A nanobody against a DUF1971 domain-containing protein, followed mutant by mutant

The target is a DUF1971 domain-containing protein from Alphaproteobacteria, and its sequence, which may be one domain of the full protein, is: MSDPDIQVSRAQPYRSTPIFDENSLPVALRERHDTKPGVWGLIRVLEGRLKLTILDPLYEAILEPDRPGVVIPQQPHFVTPIGAMKMQVDFYKEPPSTEP
The binder is a nanobody, numbered sequentially from its first residue, and its starting sequence is: QVQLVESVGGLVQPGDSLRLSCAASGPGFEYYEMAWFRQVPGKEREFVSHISLRGRTSYADSVEGRFTISRDSAKRTVYLQMNTLAPEDTAAYYCAAVLPQLGVPPSERRPISWGQGTLVTVSS

The predicted pose of the binder on its target:
Amino acid sequence: MSDPDIQVSRAQPYRSTPIFDENSLPVALRERHDTKPGVWGLIRVLEGRLKLTILDPLYEAILEPDRPGVVIPQQPHFVTPIGAMKMQVDFYKEPPSTEP
Amino acid sequence: QVQLVESVGGLVQPGDSLRLSCAASGPGFEYYEMAWFRQVPGKEREFVSHISLRGRTSYADSVEGRFTISRDSAKRTVYLQMNTLAPEDTAAYYCAAVLPQLGVPPSERRPISWGQGTLVTVSS
């Protein structure tokens, strides 16, 4: 017996940031930074829009509630609020699931 | 940054097969999903196929059953086996590196890095 939804376990984050808005988002996240070795980041937007800039290779994406961003281990990046927004970062020790 | 170089394409006849390869160099290859796109002159690049980090594949309807994507992590190489080629398959083919994206089908994910492209011509 197998149920695809039950059999395909999604990766689970081991840690998440607080929810930030455009005023509380720490400067460290607005400037070049990366994750620890082996650590993936999933940048979720709960409300509004957030720009993700990845620096190597250079890549920009607008993140929205239905379009989170993934950063690979040790990938230099930063985020920039586009107006009012709320966001949260989840950290994973394996690739985040591609399903909602 | 990751760099991608496609093999030389070619001129083939309808019904022929051709295998493209894409060699990856630079950091991060082991973390990217890989894809092939193609572009007919005057048209936008279109999705051809994708392979996830865990080896799951997907294909555009127009090539499913005829094309196969595969990946050899030890050789840092991605392949596209193209069988039963038709004139409609004539295009520049591009290897691409793609970040995993939640909630976005593979065909709609915008690559983070591209190869320079290689021309495949199927005679009419």
Every structure and every effect on binding described here came from a structure prediction model; they are presumably reasonable guesses, and none was measured.

The first mutant carried two replacements in CDR1 of the nanobody, Y31F and Y32L. Together they were expected to reduce affinity. In the starting design, Y31 lay against W40, I72 and P73 of the target, and Y32 covered I72. F31 kept all three of its predecessor's contacts, while L32 only grazed I72. A likely reason is that leucine, smaller than tyrosine and without its ring, covered I72 less well, although the pair of replacements was not separated here. The starting design remained the running best.

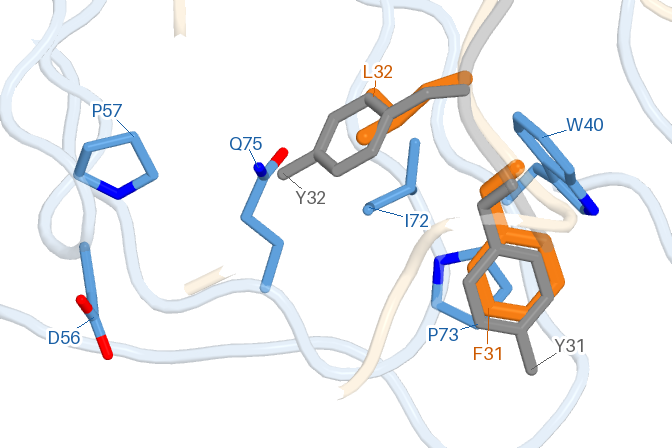
Close-up of Y31F and Y32L, with the old side chains in gray, the new ones in orange and the target's residues, including W40, I72 and P73, in blue. In every panel, a dashed line is a polar contact in that particular model; the text goes by what most predictions agree on, which may be fewer bonds.

The second mutant combined Y31I in CDR1 with I112V in CDR3. It was expected to reduce affinity strongly. Before the change, binder Y31 touched the target's W40, I72 and P73, and binder I112 sat against the target's P57 and Y59. The model could not place either new side chain with confidence, so there are no new contacts to compare. Both replacements removed bulk from the interface, which may have contributed, but the loss cannot be divided between them. The running best did not change.

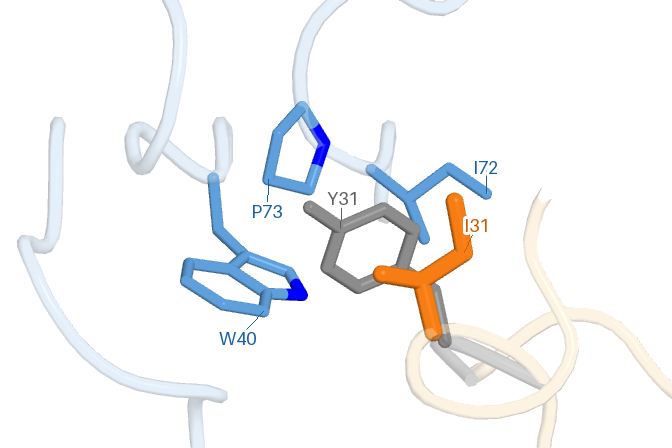
Close-up of Y31I beside the target's W40, I72 and P73.

The third mutant had one replacement, L53V, in CDR2. Its expected affinity was about the same as before. L53 had rested against the target's W40 and P95; the shorter V53 kept only a marginal touch on P95. Elsewhere, P100 of the binder's CDR3 picked up a contact with the target's V70. That new contact may have offset the lost one, though this is only an inference. With no clear gain, the mutant was not carried forward.

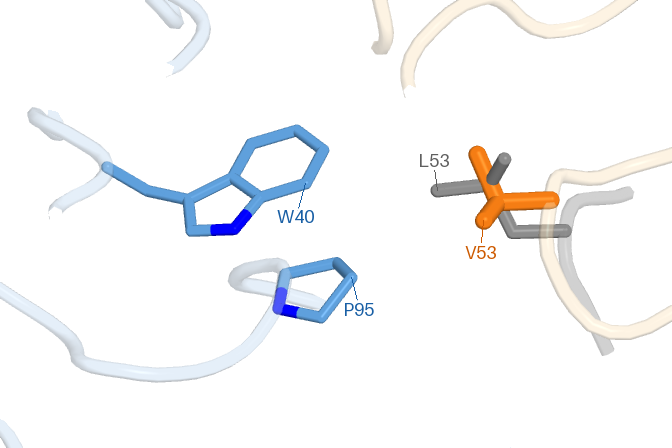
Close-up of L53V beside the target's W40 and P95.

The fourth mutant paired Y32F in CDR1 with L53F in CDR2. The pair was expected to reduce affinity. The original Y32 had covered the target's I72, and L53 had touched its W40 and P95. Neither phenylalanine was given a trustworthy position, so the contacts do not explain the result. The first replacement removed a hydroxyl group and the second added bulk; either could have hurt, and nothing here tells them apart. The starting design was still the running best.

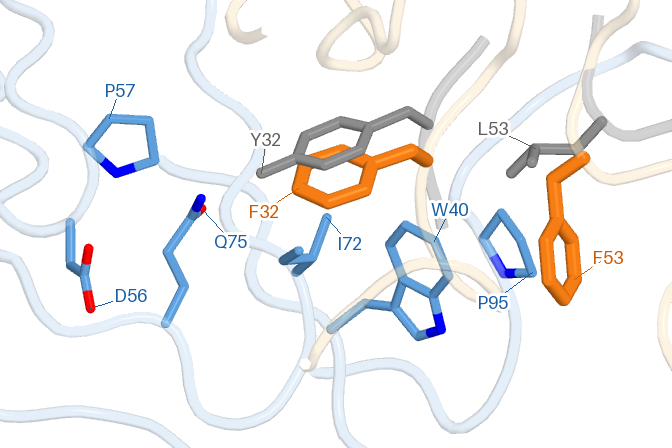
Close-up of L53F and Y32F near the target's W40, I72 and P95.

The fifth mutant changed two positions in CDR1, with the replacements G28R and Y31F. Together they were expected to enhance affinity strongly. G28, which has no side chain, had made only slight contact with the target's I72. R28 formed a salt bridge with the target's D56, hydrogen-bonded through its side chain to the backbone of D56, and lay along I72 and Q75. F31 held the same three target residues as Y31 had: W40, I72 and P73. The plainest inference is that a positive arginine suited the negative D56, but Y31F came with it and may have played a part. This double mutant became the running best.

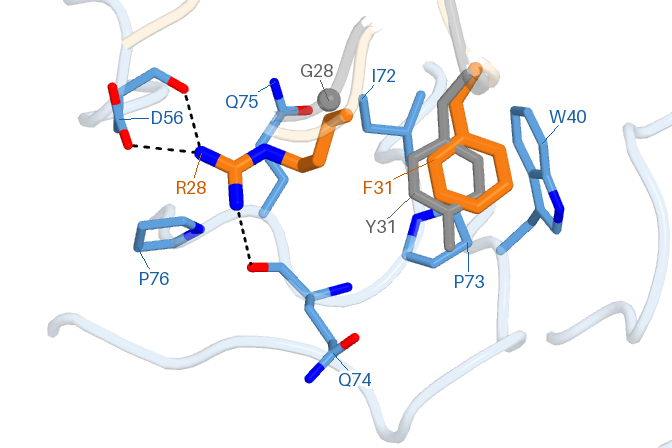
Close-up of Y31F and G28R, with the target's W40, D56, I72, P73 and Q75 among the residues drawn.

The sixth mutant, built on that design, carried Y32L alone in CDR1. It was expected to reduce affinity. Y32 had been touching the target's I72 and hydrogen-bonding to its Q75. L32 still covered I72 but lost the bond to Q75, as it had to, because a leucine side chain cannot form hydrogen bonds. That loss probably accounts for at least some of the drop. The mutant was set aside.

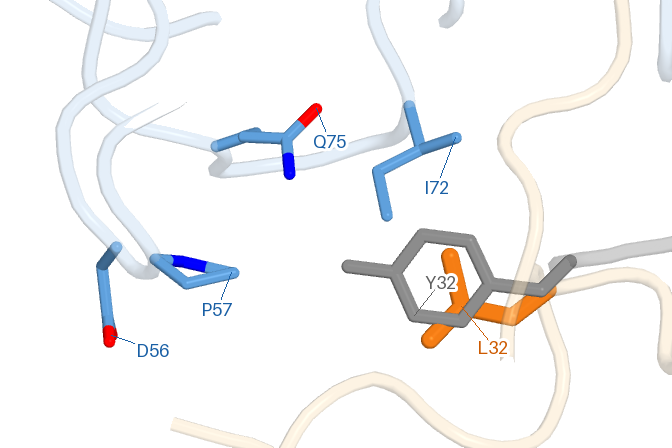
Close-up of Y32L near the target's I72 and Q75.

The seventh mutant had the replacement L102R in CDR3. It was expected to reduce affinity. L102 had nestled against the target's L42, P96 and S97. R102 instead lay against P68 and formed a side-chain hydrogen bond to the backbone of S97. The new bond evidently did not make up for the change, perhaps because a charged side chain is a poor substitute for a greasy one beside L42. The running best stood.

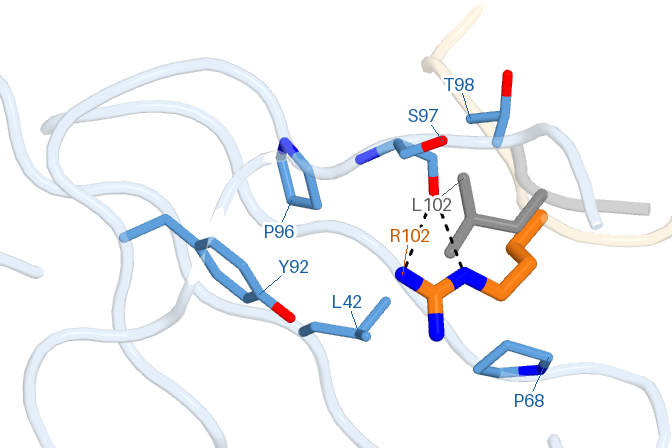
Close-up of L102R near the target's L42, P68, P96 and S97.

The eighth mutant joined F31H in CDR1 to L102A in CDR3. The combination was expected to reduce affinity. H31 touched the same target residues as F31 had: W40, I72 and P73. At position 102, the leucine's contacts with L42, P96 and S97 gave way to faint ones with P68, S97 and T98. Alanine is much smaller than leucine, which fits the thinner contact, but the more polar histidine cannot be cleared of blame. The design with R28 and F31 was kept.

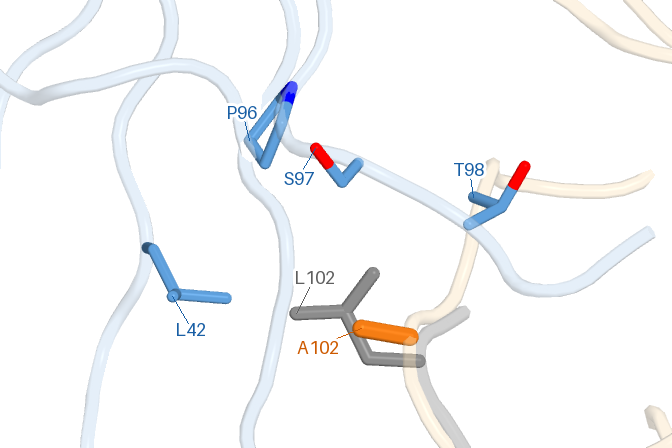
Close-up of L102A near the target's L42, P96, S97 and T98.

The ninth mutant carried L99N in CDR3. This replacement was expected to enhance affinity. L99 had rested against the target's Y59. N99 gave up that contact and used its side chain to hydrogen-bond with the backbone of the target's V70 and with Q75. Asparagine can form such bonds and leucine cannot, which is the likely source of the gain. The mutant became the running best, now with R28, F31 and N99.

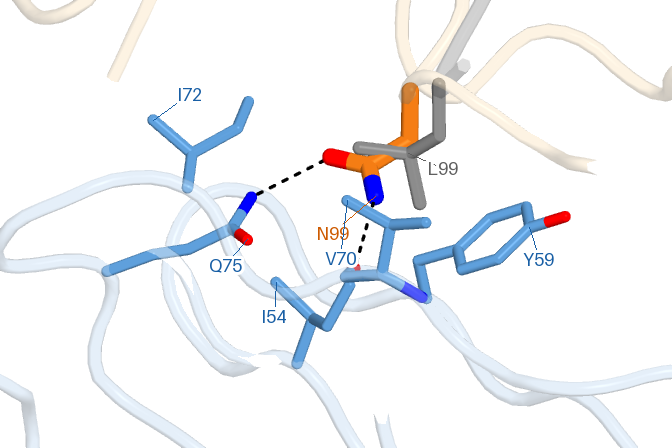
Close-up of L99N near the target's Y59, V70 and Q75.

The tenth mutant added G103F, also in CDR3. It was expected to enhance affinity. G103 had made no lasting contact with the target, whereas F103 lay against V8, P68 and T98. Its neighbor L102 lost its touch on the target's P96. The gain presumably came from a large nonpolar side chain covering target surface that glycine had left bare. F103 joined the running best.

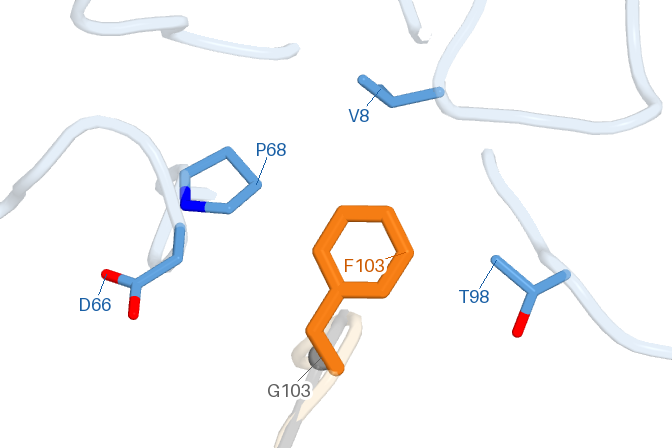
Close-up of G103F near the target's V8, P68 and T98.

The eleventh mutant had the replacement S52D in CDR2. Its expected affinity was about the same. S52 had hydrogen-bonded to the target's E99; D52 made no stable contact. Binder R54 also lost its contact with E99, while binder L102 gained one with the target's T98. Aspartate and glutamate are both negative, so the lost bond is no surprise, but the contacts do not show why the loss cost so little. The mutant was not adopted.

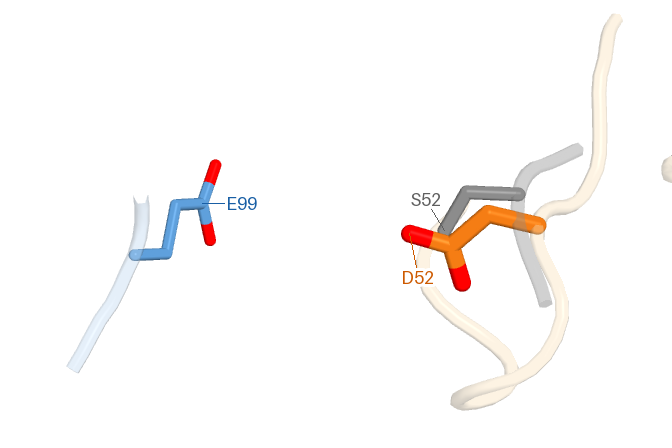
Close-up of S52D beside the target's E99.

The twelfth mutant returned to CDR1 with Y32S. It was expected to reduce affinity strongly. Y32 had covered the target's I72, and the small S32 hardly reached it. Losses spread to other binder residues: R28 no longer hydrogen-bonded to the backbone of the target's Q74, P100 came away from I72, and I112 came away from I54. Serine is probably too small to fill the space tyrosine had occupied. The running best was unchanged.

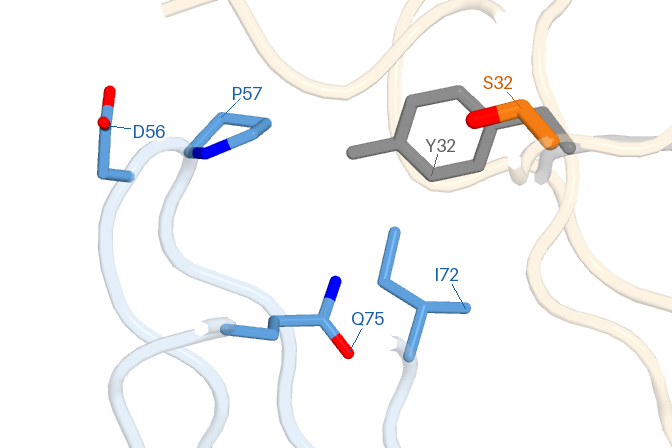
Close-up of Y32S near the target's I72 and Q75.

The thirteenth mutant replaced a CDR3 residue, I112Y. It was expected to reduce affinity strongly. Y112 touched the same target residues as I112 had: I54, P57 and Y59. The losses lay elsewhere, where binder Q1 left the target's D56 and binder P100 left both V70 and I72. The larger tyrosine may have disturbed how its neighbors sat, though the contacts at position 112 itself give no sign of trouble. The mutant was dropped.

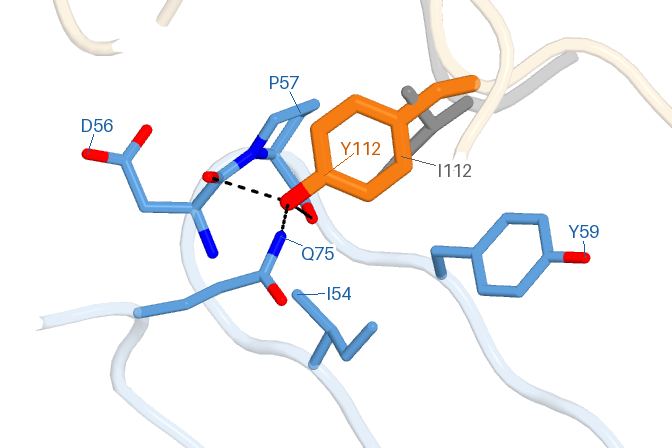
Close-up of I112Y near the target's I54, P57 and Y59.

The fourteenth mutant tested the same position with I112F. It, too, was expected to reduce affinity strongly. F112 stayed against the target's P57 and Y59 but lost I54, and the hydrogen bond from the backbone of binder Q1 to D56 disappeared. Binder V104 gained a contact with the target's R67. Phenylalanine has no hydroxyl, so the bulk of the ring is a likelier culprit than polarity. I112 was retained.

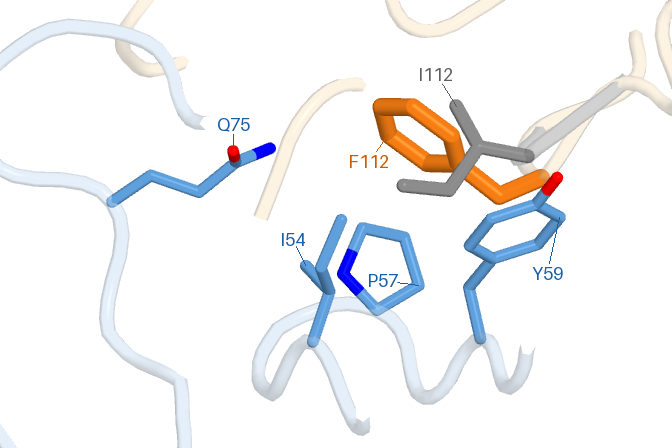
Close-up of I112F near the target's I54, P57 and Y59.

The fifteenth mutant carried F31I, by itself, in CDR1. It was expected to reduce affinity strongly. F31 had lain against the target's W40, I72 and P73, and the model found no dependable position for I31. Isoleucine is nonpolar, as phenylalanine is, but has no aromatic ring, and the absence of that ring beside W40 is a reasonable explanation. F31 stayed in the running best.

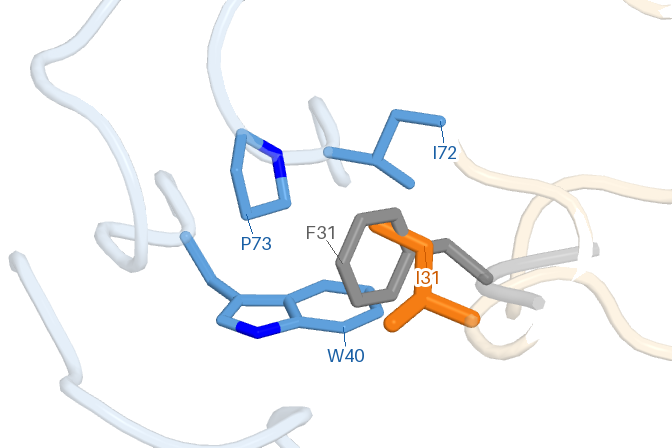
Close-up of F31I beside the target's W40, I72 and P73.

The sixteenth mutant combined F31L in CDR1 with P111I in CDR3. The pair was expected to reduce affinity strongly. L31 kept the contacts with the target's W40, I72 and P73, and P111, which had only skimmed Y59, gave way to an I111 with no stable contact. Binder Q1 lost P57, R54 lost E99, and R110 lost its hydrogen bond to the backbone of E60. The missing ring at position 31 may have mattered, but the two replacements cannot be told apart. Neither was carried forward.

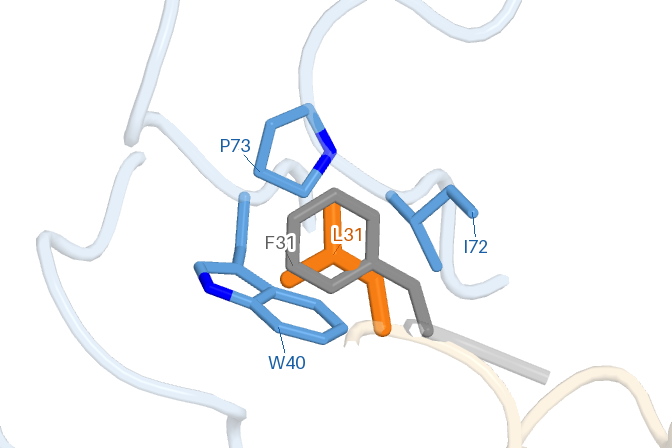
Close-up of F31L beside the target's W40, I72 and P73.

The seventeenth mutant had the replacement P100Y in CDR3. It was expected to reduce affinity strongly. P100 had rested against the target's V70 and I72; Y100 kept V70 but exchanged I72 for S97, and binder R54 lost its contact with E99. The larger, more polar side chain probably fitted this nonpolar spot less well. P100 was kept.

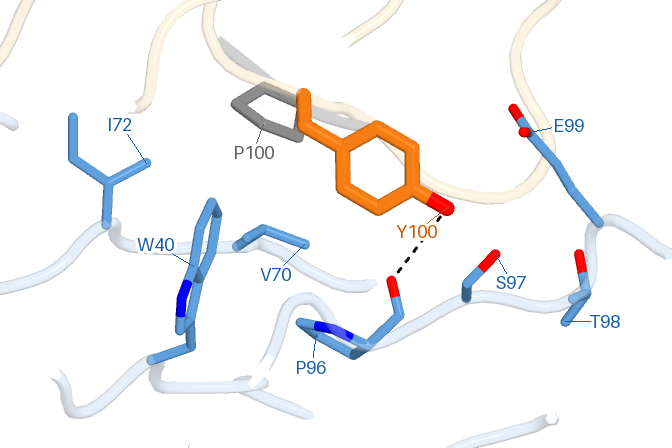
Close-up of P100Y near the target's V70, I72 and S97.

That was the last mutant, so the best design overall was the one reached with G103F. It differs from the start by G28R, Y31F, L99N and G103F, and was expected to have strongly enhanced affinity compared with it. Its sequence is: QVQLVESVGGLVQPGDSLRLSCAASGPRFEFYEMAWFRQVPGKEREFVSHISLRGRTSYADSVEGRFTISRDSAKRTVYLQMNTLAPEDTAAYYCAAVNPQLFVPPSERRPISWGQGTLVTVSS

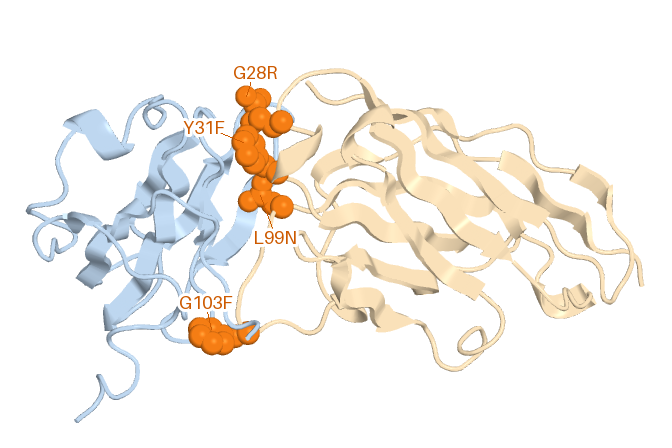
The whole final complex, with the target in pale blue, the binder in pale orange and the side chains that differ from the start shown as orange spheres.

Taken together, the predictions favor a binder that matches a mostly nonpolar surface on this target and adds a few well-placed polar contacts. At position 31, beside the target's W40, I72 and P73, they favor an aromatic side chain: isoleucine alone was predicted to be much poorer. Phenylalanine belongs to the best design, but it was never compared with tyrosine on its own. At position 32, over I72, tyrosine is favored over leucine and serine, while phenylalanine was tried only alongside another change. At position 112, near P57 and Y59, isoleucine is favored, and the larger aromatic rings are best avoided. At position 100, against V70 and I72, proline is favored over tyrosine.

Position 102, near L42, calls for a nonpolar side chain of leucine's size. Arginine was predicted to be worse there, and alanine looked poor too, though only in company with F31H. Position 103 favors a large nonpolar side chain against V8, P68 and T98. Position 99 favors a side chain that can hydrogen-bond to Q75 and the backbone of V70. Position 28 appears to favor a positive charge facing D56, with the reservation that R28 arrived together with F31. CDR2 looked more forgiving, since L53V and S52D each left the expected affinity about where it was. The main things to avoid are small side chains at position 32, loss of the ring at position 31 and added bulk at positions 100 and 112.